The target is a DUF2283 domain-containing protein from Chloroflexota, or possibly one domain of it. The site is a face of beta strands and their neighboring loops, where aromatic side chains lie among charged ones.

Target sequence: MNLKLERRVRTPGSEEIVLLDLDQHDAAGAPLSIGKLDVHYTDDGVFGTLLLWPDFAGQFSESTLRAFVEGYVINEITAPMGVSSDYNIECYRPDMDSYMLFNNMEDLEE

The starting design is an 88-residue minibinder that lays two helices against this face.

Starting sequence: NEIFEEIIDILFIILRILQIIKFKLIKEYKKIKKKKDDDDDDDDDDDDDKKKKKIKKIIEIIMKIQHIIMSIINEVFKKYNIIEEIEN

Backbone model:
């Protein structure tokens, strides 16, 4: 598994990013798209929604996905905003049984 | 083919809007907690408690709506795969 983010600029303050696995190829021979990351940049922080396509959910353990998000995704989307930006990334895996939240905010009290 | 992609894109936009609303509610919740720590006079204590409970309830509703939308995305993706298999 060799993951890469491919950026697309859609509007000021928003990006659409394709997740590619460089070790896999589609029918046309291009790197395989395994998911989509939608990013929105605001004065209040960086918002991300990561969705993995159903065919690839089984390739990611929770620990592997966490390492990828914390090690690569957060760094990639916060770099344009500079240091100490707040972020909130919601990650959805296929079958919707698995939801992961990555942020630097305090948990809600009960 | 393009219709299914447009539907998924629209549903993703809805998920983003809900995420942003949820994030703003979390920030509002933090402001209420922070203000309470700084304030010696707490005549607002009952009103602040009601606001915090309301924010938490709204966040829970938003998360339920997001779950429904993700379920719809999964069903749209399944239908797209079925149509593609028939054409091939």
């Amino acid at each position: 598994m060799n993951l890469k983010l491919e950026r697309r600029v859609r509007t000021p303050g928003s990006e659409e990013i394709v997740l590619l696995d460089l070790d896999q190829h589609d029918a046309a021979g291009a790197p395989l798209s395994i998911g989509k990351l939608d990013v929105h940049y605001t004065d209040d922080g960086v918002f991300g929604t990561l969705l993995l396509w159903p065919d690839f959910a089984g390739q990611f353990s929770e620990s592997t996905l966490r390492a990828f998000v914390e090690g690569y995704v957060i760094n990639e989307i916060t770099a344009p905003m500079g240091v100490s930006s707040d972020y909130n990334i919601e990650c959805y895996r296929p079958d919707m049984d698995s939801y992961m939240l990555f942020n630097n905010m305090e948990d809600l009290e009960e | 083919n393009e219709i299914f992609e447009e539907i998924i894109d629209i549903l993703f936009i809805i998920l983003r809007i809900l995420q942003i609303i949820k994030f703003k509610l979390i920030k509002e919740y933090k402001k209420i907690k922070k203000k309470k720590d700084d304030d010696d006079d707490d005549d607002d204590d009952d009103d602040d408690d009601k606001k915090k409970k309301k924010i938490k309830k709204i966040i829970e509703i938003i998360m339920k709506i997001q779950h429904i939308i993700m379920s719809i995305i999964n069903e749209v993706f399944k239908k797209y795969n079925i149509i593609e298999e028939i054409e091939n």

All structures and outcomes here are computed, and none has been confirmed by experiment. Every mutation is in the binder and is made on the best design so far.

Would K56->Q, in the second helix, be expected to bind less well than the starting design? Prediction: yes, less well, and it is not kept. K56 has no steady contact with the target, and the variant cannot be placed with confidence, so the contacts do not explain the loss.

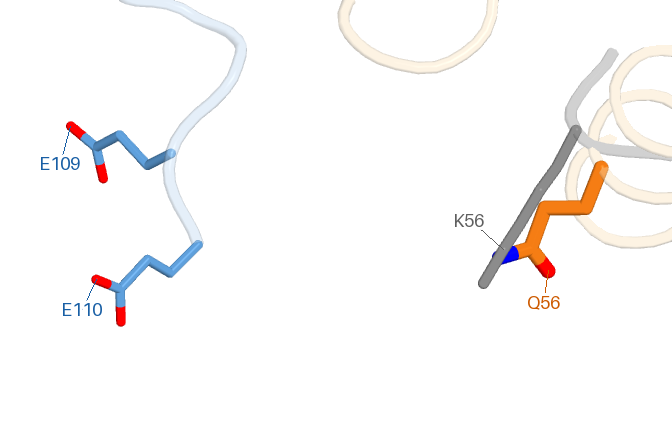
K56->Q with target E109 and E110, showing the old side chain in gray, the new one in orange and target residues in blue. The close-ups each come from a single predicted structure, whose polar contacts are dashed; a bond that most other predictions lack is treated as absent in the text.

Compare Q19->M, in the first helix, with the starting design: which should bind more tightly? Prediction: neither, so the starting design stays. Q19 rests on target F47 and E90 and hydrogen-bonds to T49 and the backbone of G48 and N88. Methionine gives up those bonds but lies against F47, G48 and E90, while binder M63 and M70 reach target Y99 and D97. Packing may make up for the lost bonds.

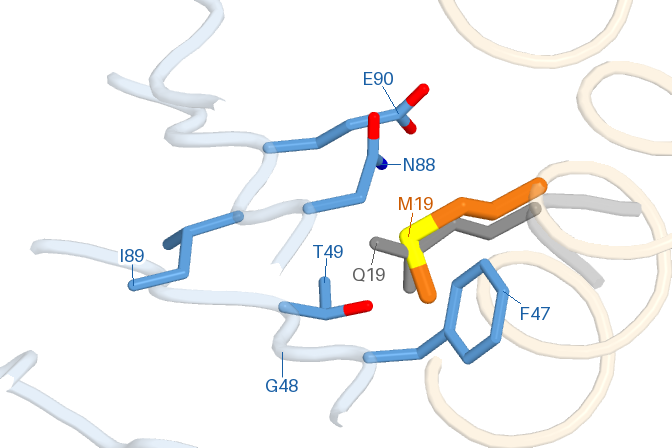
Q19->M with target F47, G48, T49, N88 and E90.

How would R16->Y, in the first helix, change the modelled engagement with the target? Prediction: it strengthens engagement greatly, and this becomes the best design so far. R16 lies against target D38 and H40, forming a salt bridge with D38. Tyrosine gives up the bridge and packs against H40 and F47. Binder I20 leaves H40, and M63 meets target Y99. An aromatic ring probably covers this patch better than a flexible, charged chain does.

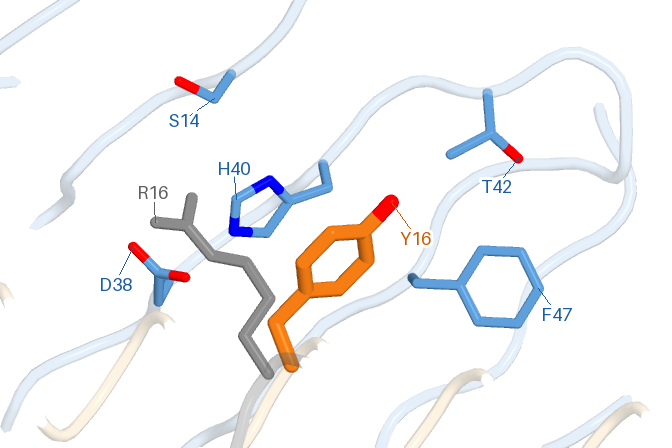
R16->Y with target D38, H40, T42 and F47.

Does K30->N, further along that helix, cost any predicted binding? Prediction: no, it gains binding and is carried forward with Y16. K30 only grazes target E106 and L108, whereas asparagine hydrogen-bonds to the backbone of D107. Binder I26 and Y29 also settle against target D107 and L108. The short amide seems to help secure this loop.

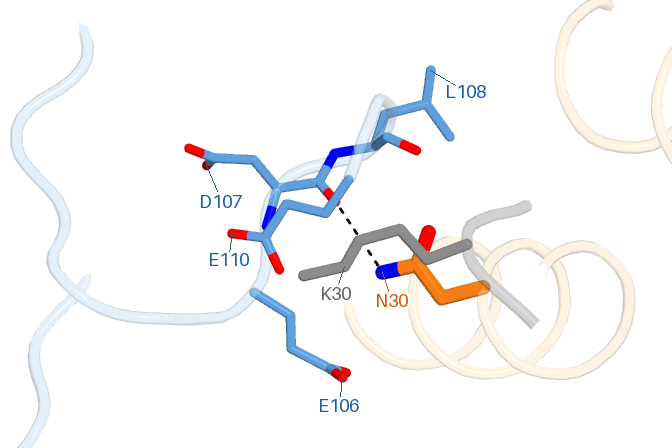
K30->N with target E106, D107 and L108.

Would Q66->L, in the second helix, be expected to bind less well than the best design so far? Prediction: yes, less well, so glutamine stays. Q66 hydrogen-bonds to target E90, which leucine merely brushes. Binder I73 also loses target W53, though K24 gains a salt bridge with target D44. The likely problem is that leucine offers the carboxylate of E90 no hydrogen-bond donor.

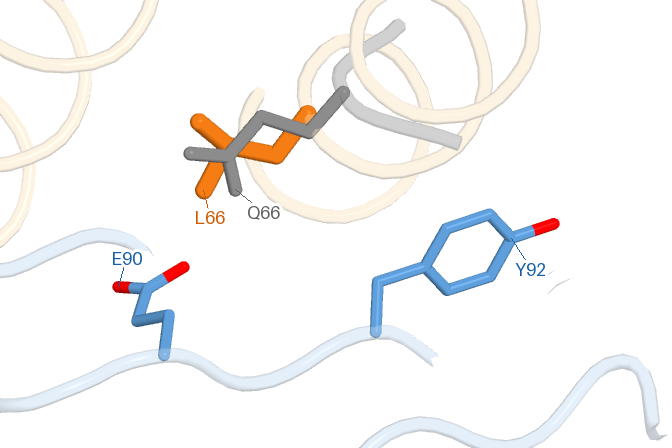
Q66->L with target E90 and Y92.

Compare a variant carrying K33->R, M70->V and N74->A with the best design so far: which should bind more tightly? Prediction: the variant, and all three mutations are kept. In the first helix, K33 scarcely reaches target E109, and arginine finds no lasting partner. In the second, V70 keeps methionine's contacts with target L51, Y92 and P94, while A74 stays against P54 and P94 without asparagine's bond to the P94 backbone. Binder H67 gains target Y92, and Q19 trades its bonds to the T49 and N88 side chains for one to the N88 backbone. Smaller residues may seat the helix better, but no single mutation can take the credit.

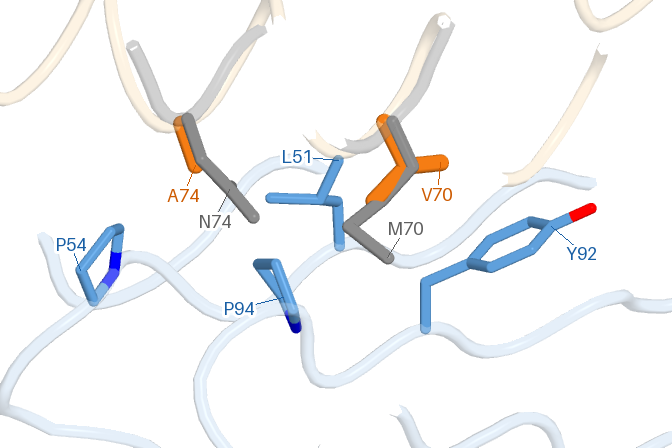
M70->V and N74->A with target L51, P54, Y92 and P94.

How would Q66->D change the modelled engagement? Prediction: it weakens engagement severely and is dropped. Q66 now hydrogen-bonds to target E90 and Y92, while aspartate holds no steady contact. The binder shifts and makes some new contacts, but I8 leaves target W53, and Q19 leaves F47 and the N88 backbone. Like leucine, aspartate cannot donate a bond to E90, and its negative charge probably adds repulsion.

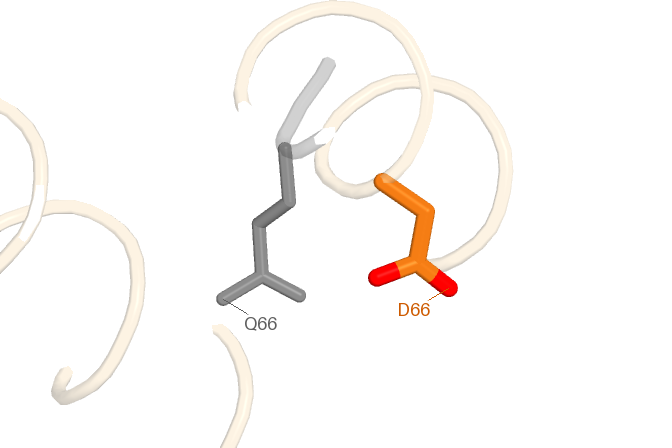
Q66->D, with the earlier binder superimposed on the new pose and no target residue near enough to draw.

Does M63->H, in the second helix, cost any predicted binding? Prediction: no, binding holds about level, and M63 stays. Both side chains rest on target Y99, which seems to accept a ring as readily as a flexible chain.

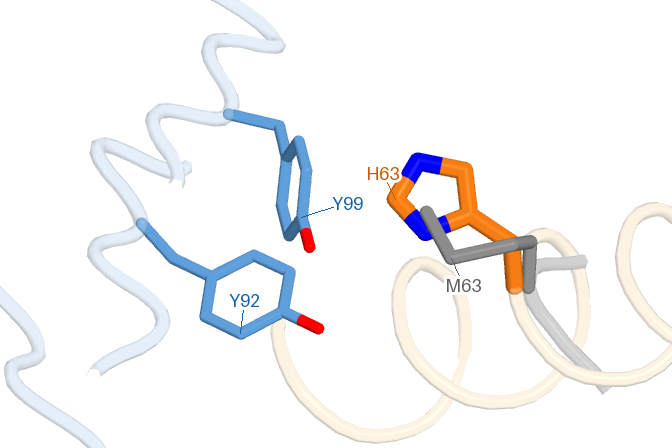
M63->H with target Y92 and Y99.

Would I8->R, early in the first helix, be expected to bind less well than the best design so far? Prediction: yes, less well, so I8 stays. Isoleucine packs against target W53. Arginine instead forms a salt bridge with target E16 and comes near the positive charge of K36. The bridge apparently does not repay that repulsion and the lost nonpolar contact.

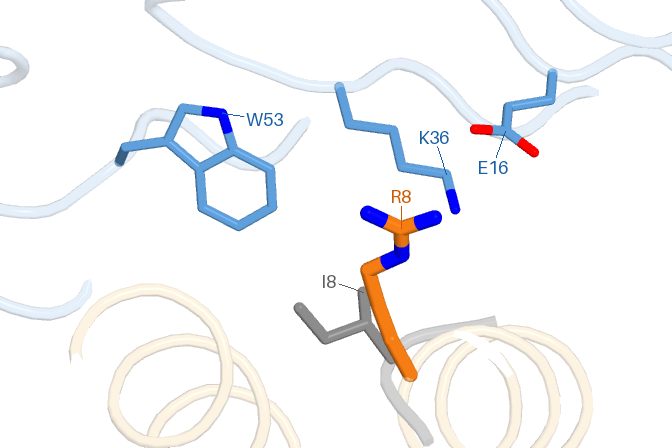
I8->R with target E16, K36 and W53.

Compare K22->R, in the first helix, with the best design so far: which should bind more tightly? Prediction: they look equivalent, and K22 stays. Both form a salt bridge with target E90. Arginine adds a hydrogen bond to target Y99, which binder H67 also reaches, but Q66 loses its bond to target Y92 and I73 leaves W53. These changes may cancel.

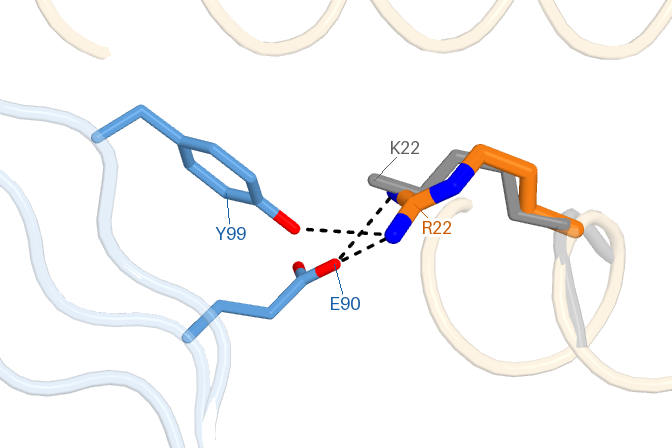
K22->R with target E90 and Y99.

How would N30->Q, A74->V and F77->Y together change the modelled engagement? Prediction: they leave it about the same and are not kept. Glutamine loses the bond from N30 to the target's D107 backbone and only skims E106 and D107. In the second helix, V74 still meets target P54 and P94, and Y77 covers W53 and P54 as phenylalanine does. The bond to D107 therefore seems dispensable, at least in this combination.

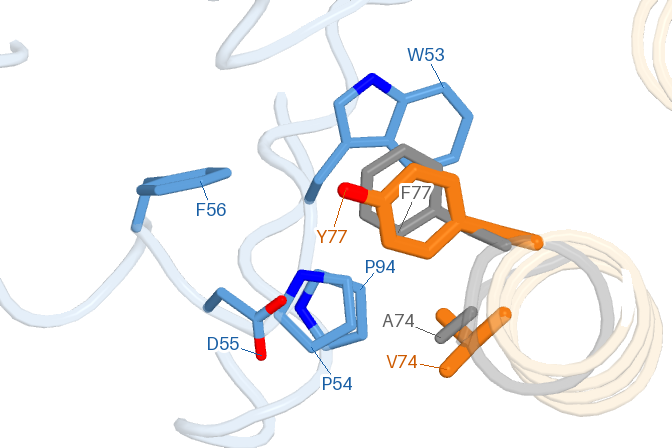
A74->V and F77->Y with target W53, P54, F56 and P94.

Do F12->V, Q19->K and I20->V, all in the first helix, cost any predicted binding? Prediction: no, binding roughly holds, and the best design so far stands. F12 spans target K36, D38, T49 and L51, of which valine reaches only D38. V20 loses isoleucine's contact with F47. K19 keeps F47, E90 and the bond to the G48 backbone, and bonds to T49 in place of N88. Gains elsewhere, including a salt bridge from binder K27 to target D44, may offset the thinner packing.

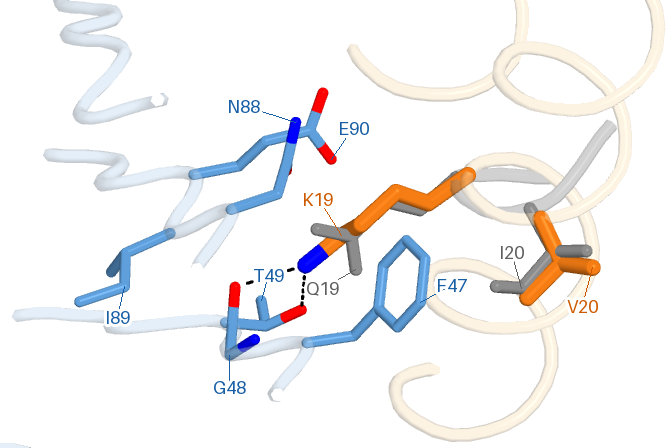
Q19->K and I20->V with target F47, G48, T49, N88 and E90.

Would a variant with F12->W, Y16->H and F23->L be expected to bind less well than the best design so far? Prediction: yes, less well, and it is set aside. W12 keeps target K36, D38 and L51 but loses T49. H16 keeps H40 but loses F47. L23 keeps F47 but not phenylalanine's contacts with D44 and M105, and binder I8 leaves target W53. Poorer coverage along the first helix is a plausible cause, though the mutations cannot be separated.

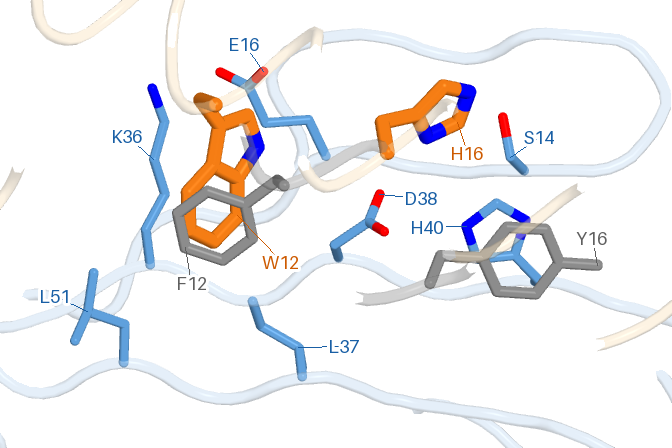
F12->W and Y16->H with target K36, D38, H40 and L51.

Compare a variant carrying F12->Y, K27->Y and Q66->I with the best design so far: which should bind more tightly? Prediction: the best design so far, by a wide margin, so it stays. Y12 keeps phenylalanine's contacts and adds a hydrogen bond to the target's K36 backbone. Neither residue at position 27 holds on to the target. I66 rests on target Y92 but loses the bonds to E90 and Y92, and binder I8, Q19 and A74 also lose contacts. The earlier single mutations make position 66 the main suspect.

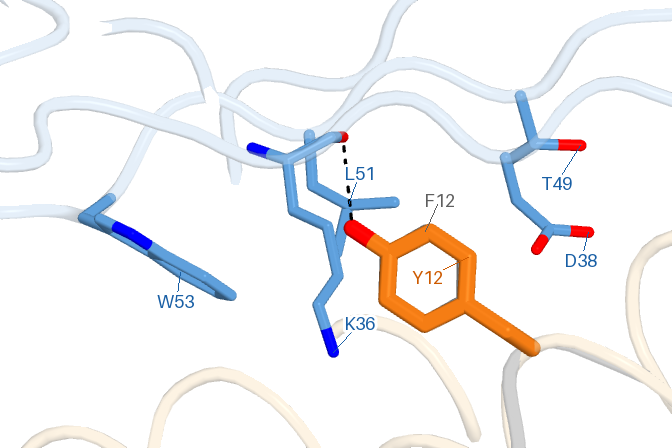
F12->Y with target K36, D38, T49 and L51.

How would F12->Y, Q19->I and A74->V change the modelled engagement? Prediction: hardly at all, and they are not kept. Y12 again adds a bond to the target's K36 backbone. I19 stays against F47 and E90 without glutamine's hydrogen bonds, and V74 keeps P54 and P94. Since Y12 is tolerated here, it is unlikely to explain the previous variant's loss alone.

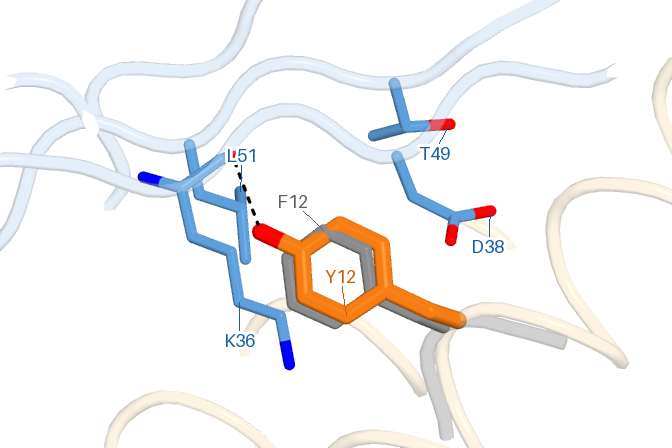
F12->Y with target K36, D38, T49 and L51.

Do D9->N, F77->Y and E84->D cost any predicted binding? Prediction: no, binding is about level, and the best design so far stands. In the first helix, D9 forms a salt bridge with target K36 but sits near the negative E16. Asparagine hydrogen-bonds to K36, so an attraction and a repulsion may fade together. Y77 keeps target W53 and P54, and position 84 has no steady contact either way.

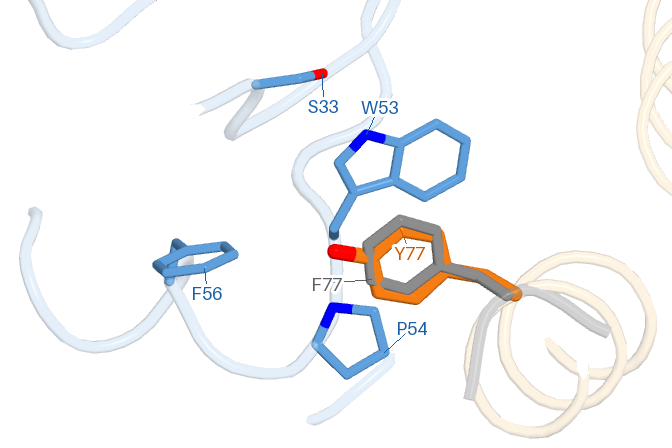
F77->Y with target W53, P54 and F56.

Would a variant with K22->R, F23->L and F77->R be expected to bind less well than the best design so far? Prediction: no, about as well, and it is not kept. R22 keeps the salt bridge to target E90 and adds a bond to Y99. L23 keeps F47 and exchanges D44 and M105 for N88 and L108, while R77 keeps W53 but loses P54. New contacts from binder K27 and N30 to the target's terminal loop may balance losses at I8 and Q19.

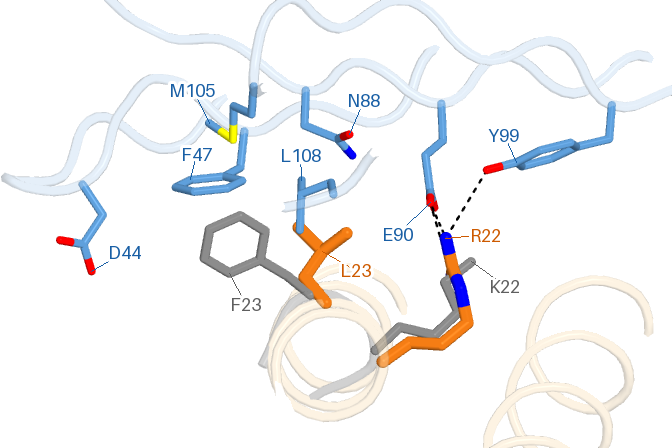
K22->R and F23->L with target F47, N88, E90, Y99, M105 and L108.

The best design overall carries R16->Y, K30->N, K33->R, M70->V and N74->A. It is predicted to bind far better than the starting design, with a confidently modelled interface.

Final sequence: NEIFEEIIDILFIILYILQIIKFKLIKEYNKIRKKKDDDDDDDDDDDDDKKKKKIKKIIEIIMKIQHIIVSIIAEVFKKYNIIEEIEN

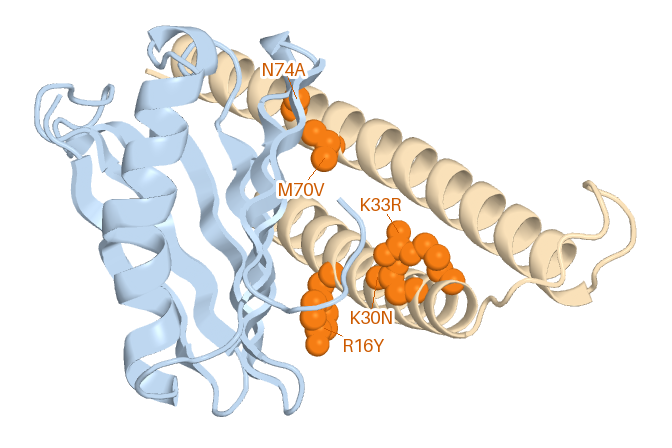
The final complex, with the target in pale blue, the binder in pale orange and the side chains that differ from the start as orange spheres.

For this target, the predictions favor tyrosine at binder position 16, against target H40 and F47, and glutamine at 66, hydrogen-bonded to target E90 and Y92. They also favor nonpolar I8 on target W53 and asparagine over lysine at 30, beside the target's D107 loop. Compact V70 and A74 suit the patch around target L51, P54, Y92 and P94, though their predicted benefit appears only together and with R33.

Other binder positions allow more choice. Position 19 accepts glutamine or methionine against target F47, position 22 either lysine or arginine beside target E90, and position 63 methionine or histidine on target Y99. F12, F23 and F77 provide broad packing, yet each can be replaced in some combinations.

The predictions argue against acidic or aliphatic residues at 66, arginine at 8, glutamine at 56, and the combination of W12, H16 and L23. They also discourage choosing a residue for its salt bridge alone: at both 8 and 16, the uncharged side chain that packs against a target ring is predicted to bind better.